The target is a response regulator from Labrys okinawensis, a protein of the two-component signalling family, though the sequence here may be one domain of it. The template, meaning the best design so far, is at first a 73-residue minibinder whose two helices both face the target.

Target sequence: MTSTQPLFVIAVIDDDRDVLGSLRFLLEAEDFKVRTYLSGAACLSQMASFAPDCFVIDYKMDEMDGLQLAQLLRERGQHGPVVLITGYPDDMIEHKAHRAGIQHVVLKPHIAESLVANVRAAIANKGFPNDIR

Starting design: MSKEEEEEEEEELERRYLRLWIDILIELLQIYRYVKKKGDPESEKELKEIREIYDELFKIMEKALKEFKERRQ

Predicted complex (target, then binder):
Amino acid sequence: MTSTQPLFVIAVIDDDRDVLGSLRFLLEAEDFKVRTYLSGAACLSQMASFAPDCFVIDYKMDEMDGLQLAQLLRERGQHGPVVLITGYPDDMIEHKAHRAGIQHVVLKPHIAESLVANVRAAIANKGFPNDIR
Amino acid sequence: MSKEEEEEEEEELERRYLRLWIDILIELLQIYRYVKKKGDPESEKELKEIREIYDELFKIMEKALKEFKERRQ
């Protein structure tokens, strides 16, 4: 079952359990190890001893949006790349994400192809200091 | 074309098939969320029907994924 290639660990944050299940299946089929979190708060509380290779964060969440979560993760020493998922096409969201150091935004619909490509691209770019800007 | 190349093409097609299933399920969840957020009291039957459809499609996708993983062992 396991690939002979290194398994990158992807943290996925979305407040919809069914979306998390679907994204887990997608990413596991692409040979990633996946950890899922139902909220930004759950993610923040559990990240102290764990550094995933990439974060996949849903933008629209109730208590804390995905940009706020990404900023808090950075403040707590998590510097892994972030892929932001949004179902709302807004010319400001890509601009806001870019200012937050997020270079990968995936729009709904048609997540599956775009998400995998963006996660792979984000992982390939890590190790560049100061790419948060 | 070599046997290895044919197997890689089949695997790529299977991965695309699974991605299509994931996209279908996620789009159905978007419809569910939209109906729920509109908050119409008469939508409860529609929400239940959408949920039942999602559960059946999820079972089909889950079976396809399991078979894909077993083939790769």

Read every effect on binding as a prediction: the complexes are modelled, the outcomes are computed from them, and nothing here is measured.

Helix 1 of the binder does most of the touching. Its R15 and R19 pair with acidic target residues E30 and D31, while D23 hydrogen-bonds to the target backbone at I111 and A112. I22, I26 and L29 cover a less polar strip that includes target V19 and L26. Further along, R33 reaches target D14 and D16, but also sits near the like-charged K108. Helix 2 adds Y54 against target D18, a greasy group (F58, M61, L65) around target F25, and charged R51, K69 and R72, which pair with target D18, E28 and D31.

## Round 1: R72K

The mutation R72K, near the end of helix 2, is predicted to be harmless: binding comes out about the same, and the template stays as it is. R72 forms a salt bridge with target D31. K72 keeps the positive charge but has no lasting contact with the target in the model. Elsewhere, the binder's E27 gains a hydrogen bond to the backbone of target H110. The D31 salt bridge at this outer position is probably worth little by itself.

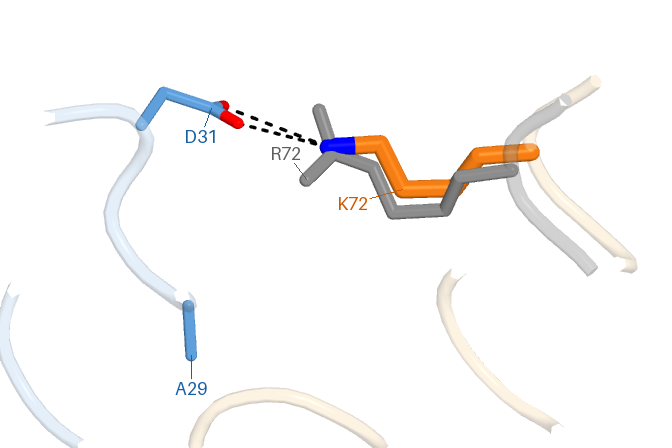
Close-up of R72K beside target A29 and D31, with the old side chain gray, the new one orange and the target residues blue. Throughout, dashed lines are the polar contacts of just the one model drawn; the discussion ignores those that don't recur across predictions.

## Round 2: R15P and L25F

R15P and L25F, both in helix 1, go in together. Predicted binding is weaker, and neither mutation is kept. In the template, R15 hydrogen-bonds to the backbone of target A29 and forms salt bridges with target E30 and D31, while L25 only grazes target S22. The model of the variant is too uncertain to read new contacts. Proline is a poor fit inside a helix and carries no charge for the acidic pair, so R15P is a likely contributor, but the round can't separate it from L25F.

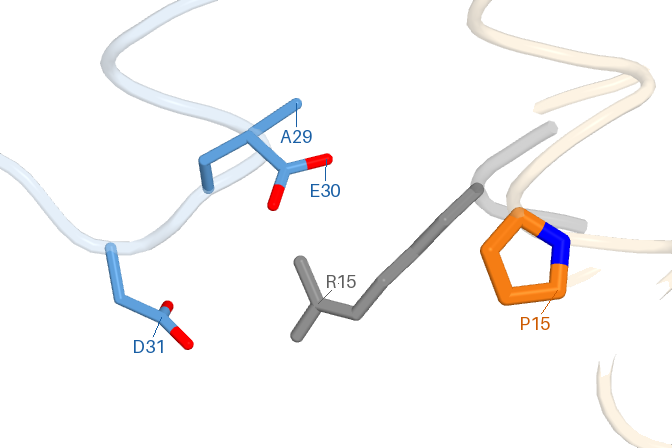
Close-up of R15P beside target A29, E30 and D31.

## Round 3: R19G and D23S

This round changes two polar positions on helix 1, with R19G and D23S. The pair is predicted to be harmful, so the template is unchanged. R19 forms a salt bridge with target E30 and lies against A112 and E113. D23 touches target H110 and A112 and hydrogen-bonds to the backbone of I111 and A112. The variant's pose is not dependable enough to show what replaces these contacts. Glycine has no side chain to offer and serine has no charge, which may explain the loss, though the share of each is unknown.

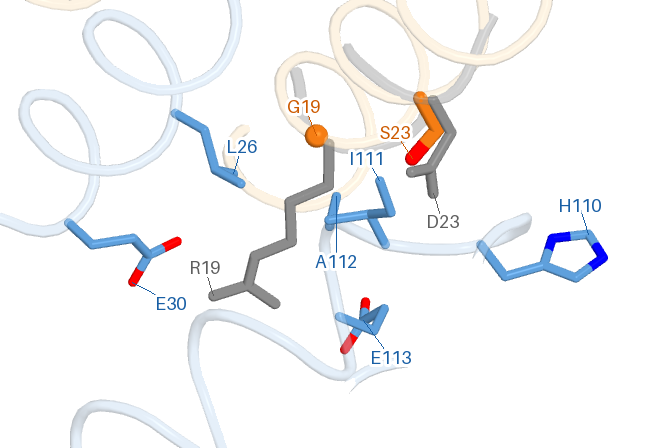
Close-up of D23S and R19G, laid onto the earlier design's pose, with target L26, E30, H110, I111, A112 and E113.

## Round 4: R15Y and F58H

R15Y on helix 1 is paired with F58H on helix 2. Predicted binding is weaker than the template's, and both mutations are dropped. R15 is the residue that bridges to target E30 and D31 and bonds to the backbone of A29; F58 rests on target F25. The new contacts can't be read with confidence. Tyrosine lacks arginine's positive charge, and histidine is more polar than phenylalanine, so either swap could plausibly cost something here.

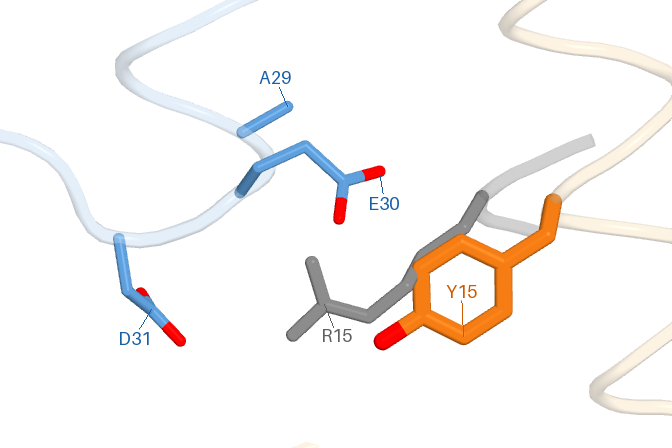
Close-up of R15Y beside target A29, E30 and D31.

## Round 5: Y32R

With Y32R, late in helix 1, predicted binding is much stronger, and the mutation is carried forward into a new template. Y32 has no lasting contact with the target. R32 forms salt bridges with target D16 and D18. Nearby, the binder's I26 now also touches target V19, while D23 loses its contact with A112 but keeps its backbone hydrogen bonds. The likely reason is charge: a positive side chain suits this acidic patch, where the tyrosine was doing little.

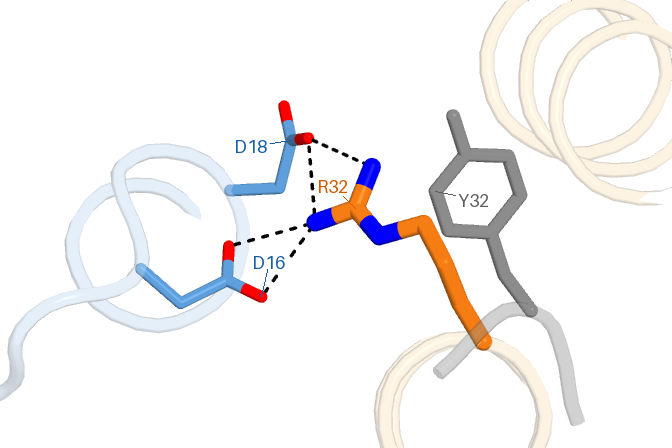
Close-up of Y32R beside target D16 and D18.

## Round 6: I26F

I26F, in the middle of helix 1, is predicted to be harmful, and the template keeps its isoleucine. I26 touches target V19, K108 and I111. F26 still meets V19 and I111, loses K108, and adds S22 and L23; the binder's R19 also gains a contact with target E113. The count of neighbours does not explain the weaker result. Phenylalanine is bulkier than isoleucine, and the extra size may not be well accommodated here.

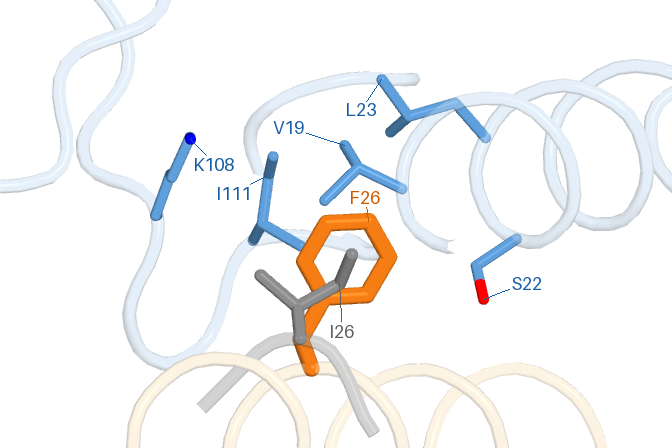
Close-up of I26F beside target V19, S22, L23, K108 and I111.

## Round 7: K37Q and R51I

K37Q, near the end of helix 1, and R51I, in helix 2, are tried as a pair. Predicted binding is much weaker, and the template stands. K37 has no lasting contact with the target, whereas R51 forms a salt bridge with target D18. The model gives no trustworthy view of either new side chain. Isoleucine can't replace arginine's charge opposite D18, which makes R51I the easier loss to understand, but both mutations remove a positive charge and they aren't tested apart.

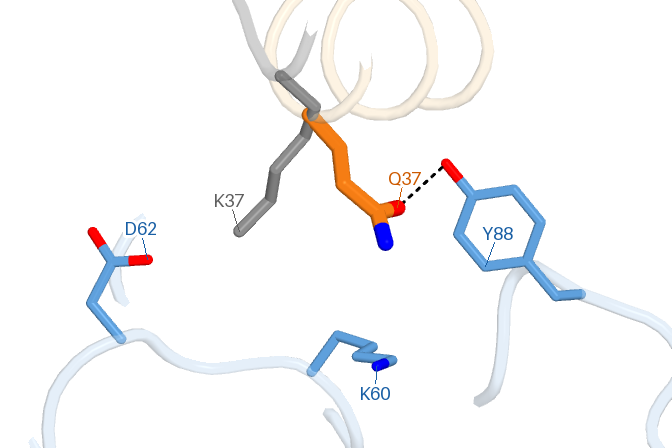
Close-up of K37Q with target K60, D62 and Y88.

## Round 8: L18M and D23R

L18M and D23R both fall on helix 1. Together they are predicted to be very harmful, and neither enters the template. M18 keeps L18's contact with target F25 and adds L26. R23 forms a salt bridge with target E113, but the contact with H110 and the hydrogen bonds to the backbone of I111 and A112 are gone. The binder's I22 and I26 also lose some of their contacts. Reversing the charge at position 23 probably trades away more than the new salt bridge returns, although L18M may play a part.

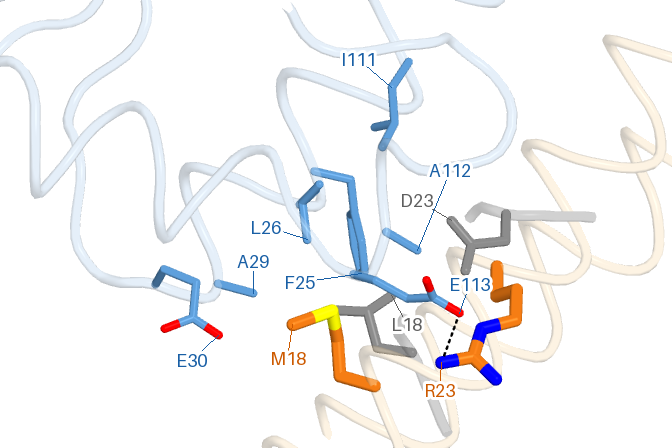
Close-up of D23R and L18M with target F25, L26, A29, E30, I111, A112 and E113.

## Round 9: D23E

Here D23E is tested alone. Predicted binding is much weaker, so D23 stays in the template. E23 keeps the negative charge, the contact with target H110 and the hydrogen bonds to the backbone of I111 and A112. It even adds a hydrogen bond to the backbone of H110 and a contact with A112. The listed contacts therefore don't explain the drop. Glutamate is longer than aspartate, and the position may be sensitive to that extra length.

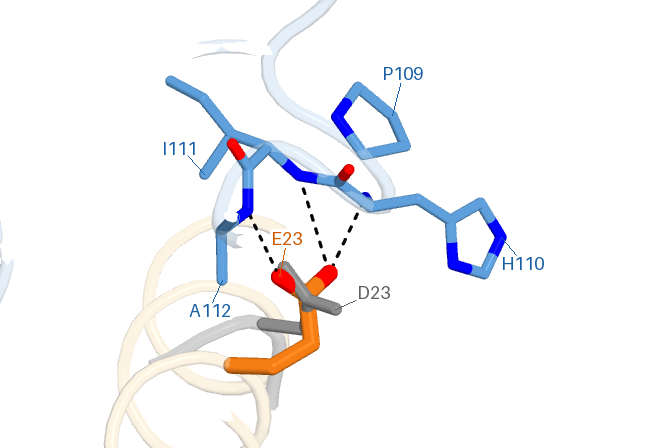
Close-up of D23E beside target P109, H110, I111 and A112.

## Round 10: L29K and R33W

L29K and R33W sit in the second half of helix 1. The pair is predicted to be very harmful, and the template is left alone. L29 lies against target D18 and V19, while R33 in this template only brushes target K60. No reliable contacts can be read for K29 or W33. Placing a charged lysine where leucine meets V19 may be costly, but R33W also swaps a positive charge for a large aromatic ring, and the round doesn't say which matters more.

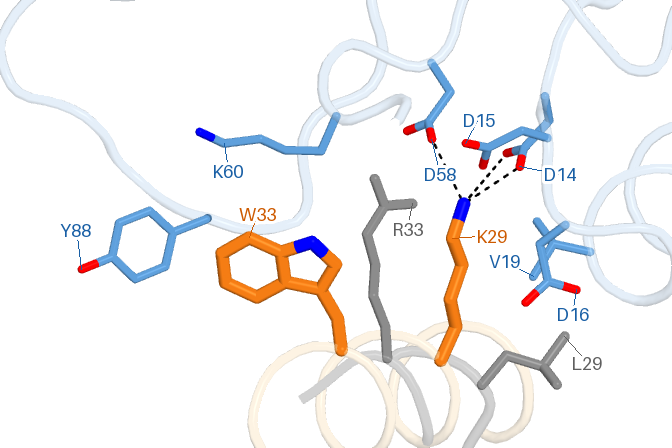
Close-up of L29K and R33W with target D14, D15, D16, V19, D58, K60 and Y88.

## Round 11: L65I

L65I, on helix 2, makes little difference to predicted binding, and the template keeps L65. The leucine touches target F25; the isoleucine has no lasting contact with the target. The binder's R19 gains a contact with target E113. Both side chains are nonpolar and similar in size, which fits a neutral result, and the F25 contact from this position seems dispensable.

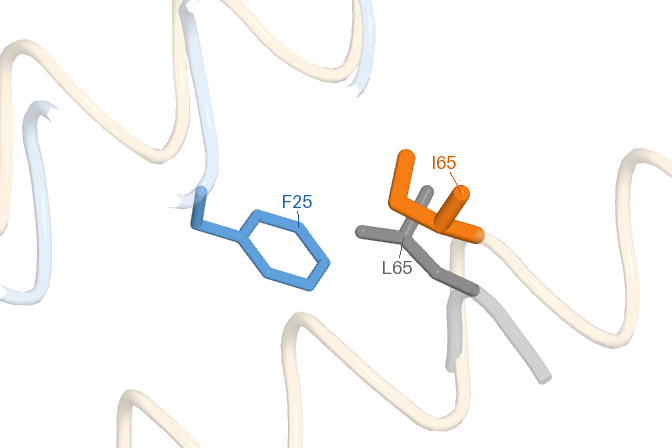
Close-up of L65I beside target F25.

## Round 12: I22A and I53E

I22A on helix 1 joins I53E on helix 2. Predicted binding is weaker, and both are set aside. I22 touches target S22, L26 and A112; the smaller A22 keeps only L26. Position 53 has no lasting contact with the target before or after. The binder's L18, R19 and D23 each gain a contact, while I26 loses V19. The lost surface at position 22 could account for the result, but so could a new negative charge at position 53.

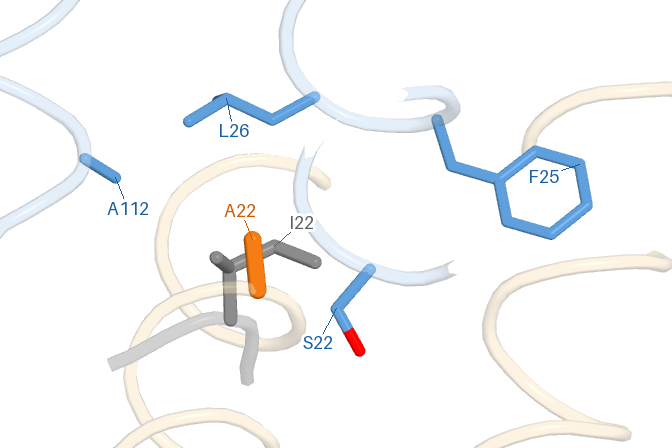
Close-up of I22A beside target S22, F25, L26 and A112.

## Round 13: I22A and Y54F

I22A is tried again, now with Y54F on helix 2. The pair is predicted to be helpful, and both mutations are carried into the new template. A22 again keeps only target L26. Y54 hydrogen-bonds to target S22 and to the backbone of D18; F54 loses those bonds and still rests on D18. The binder's L18 gains target A29 and D23 gains A112, while E11 ends up near the like-charged D31. The lost contacts don't explain the gain, and the credit can't be divided. I22A is at least tolerable in this pairing.

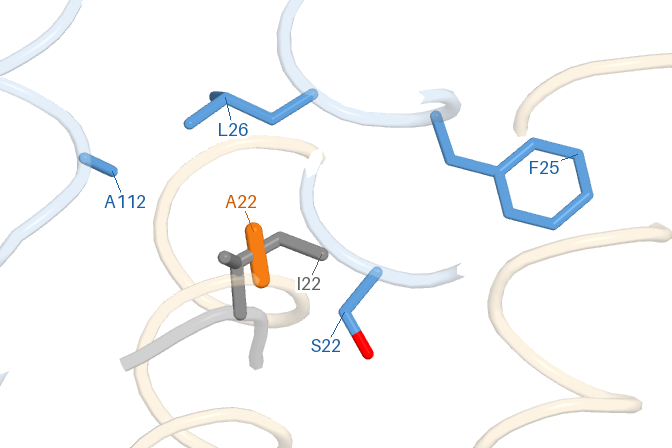
Close-up of I22A beside target S22, F25, L26 and A112.

## Round 14: F54L

F54L changes helix 2 at a position that faces target D18. Predicted binding is weaker, and F54 remains in the template. The phenylalanine rests on D18, which the leucine only grazes. The binder's F58 picks up a contact with D18, but I26 loses V19, S22 and L23. Leucine is smaller and has no aromatic ring, so it probably fills this spot less well.

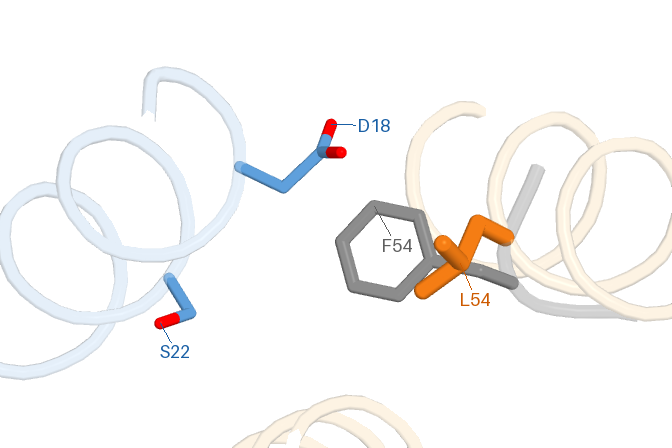
Close-up of F54L beside target D18 and S22.

## Round 15: R19N

R19N, on helix 1, is predicted to be harmful, and the template does not change. R19 forms salt bridges with target E30 and E113 and also touches L26 and A112. N19 still touches L26 and A112, but both salt bridges are gone. Asparagine is shorter and uncharged, so the missing positive charge is the likely reason.

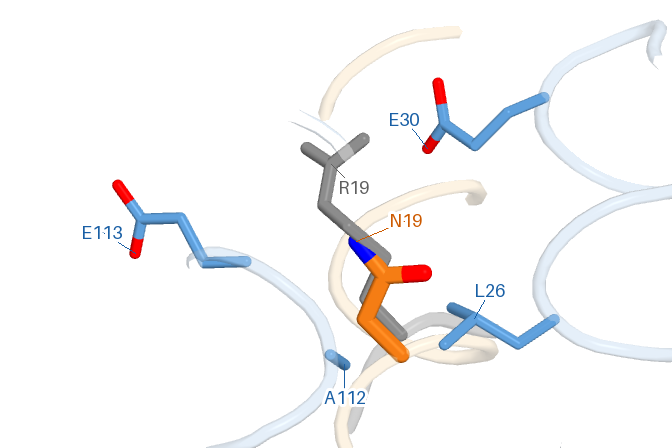
Close-up of R19N beside target L26, E30, A112 and E113.

## Round 16: D23E and F54S

This round combines D23E on helix 1 with F54S on helix 2. Predicted binding is much weaker, and neither is adopted. E23 still hydrogen-bonds to the backbone of target I111 and gains one to that of H110, but loses the one to A112. S54 has no lasting contact with the target, where F54 rested on D18. Serine is small and polar, a poor stand-in for an aromatic ring. Both changes may contribute, and this round can't weigh them.

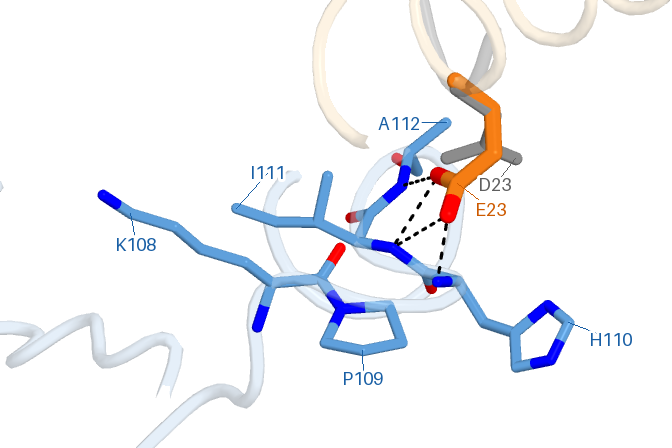
Close-up of D23E beside target K108, P109, H110, I111 and A112.

## Round 17: M61A

M61A trims a side chain on helix 2. Predicted binding is stronger, and A61 becomes part of the template. Both M61 and A61 touch target F25. The only other listed change is that the binder's R33 loses its contact with target Y88. These contacts don't account for the gain. Alanine is much smaller than methionine, and perhaps the space near F25 suits a small side chain at this position.

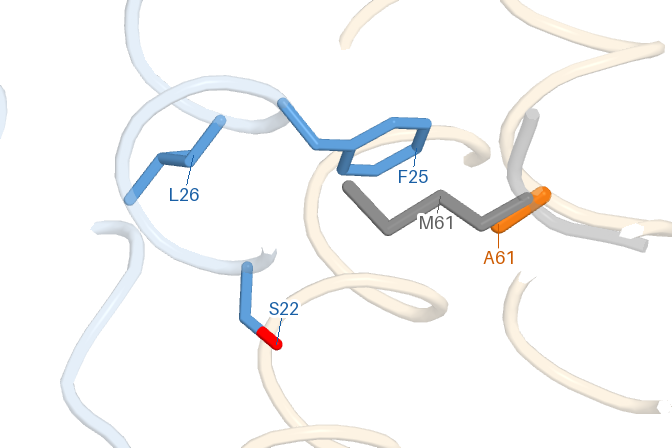
Close-up of M61A beside target S22, F25 and L26.

## Round 18: F58P

F58P, also on helix 2, is predicted to be very harmful, and the template keeps F58. In this template F58 lies against target G21. The variant's pose is too unsure to say what P58 touches. Proline tends to disrupt a helix when placed within it, and that is the likeliest reason for so large a drop.

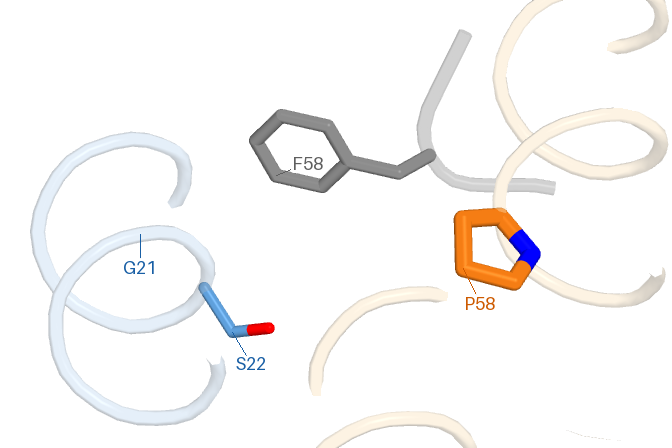
Close-up of F58P beside target G21 and S22.

## The final design

The best design overall is the template left standing after F58P. It carries I22A, Y32R, Y54F and M61A, and its predicted binding is much stronger than the starting design's.

Final design: MSKEEEEEEEEELERRYLRLWADILIELLQIRRYVKKKGDPESEKELKEIREIFDELFKIAEKALKEFKERRQ

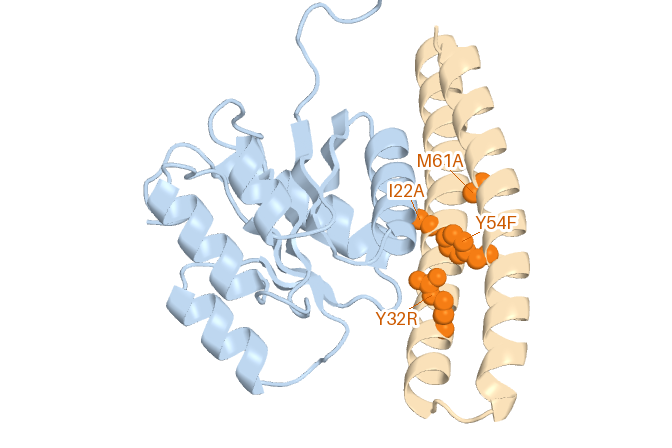
The whole final complex, with the target pale blue, the binder pale orange and the side chains that differ from the start shown as orange spheres.

## What this target wants from a binder

The predictions favor positive charge opposite the target's acidic residues. Arginine at position 32, facing target D16 and D18, gives the clearest gain. Arginine at 19, near E30 and E113, is also favored, since asparagine alone is weaker there. R15 and R51 look useful for the same reason, but they are only changed alongside other residues. Not every salt bridge counts equally: R72K loses its contact with D31 at no visible cost.

Position 23 is best left as aspartate, which bonds to the backbone of target I111 and A112. Glutamate alone is much weaker even though most contacts survive, and the pairs containing serine or arginine also do worse.

Nonpolar side chains suit the strip around target V19, F25 and L26, but size matters. Isoleucine beats phenylalanine at 26, and alanine beats methionine at 61. Alanine at 22 appears in one weaker pair and one stronger pair, so its own effect is open. Position 65 accepts leucine or isoleucine. At 54, phenylalanine is favored over leucine, and its advantage over tyrosine is seen only together with I22A. L29 is probably best kept nonpolar, though L29K is tested only with R33W.

The things to avoid are proline within the helices, most clearly at 58, loss of the positive charge at 19, and any casual replacement of D23. Contact lists alone are a weak guide: D23E keeps most of its contacts and does badly, while M61A gains none and does well.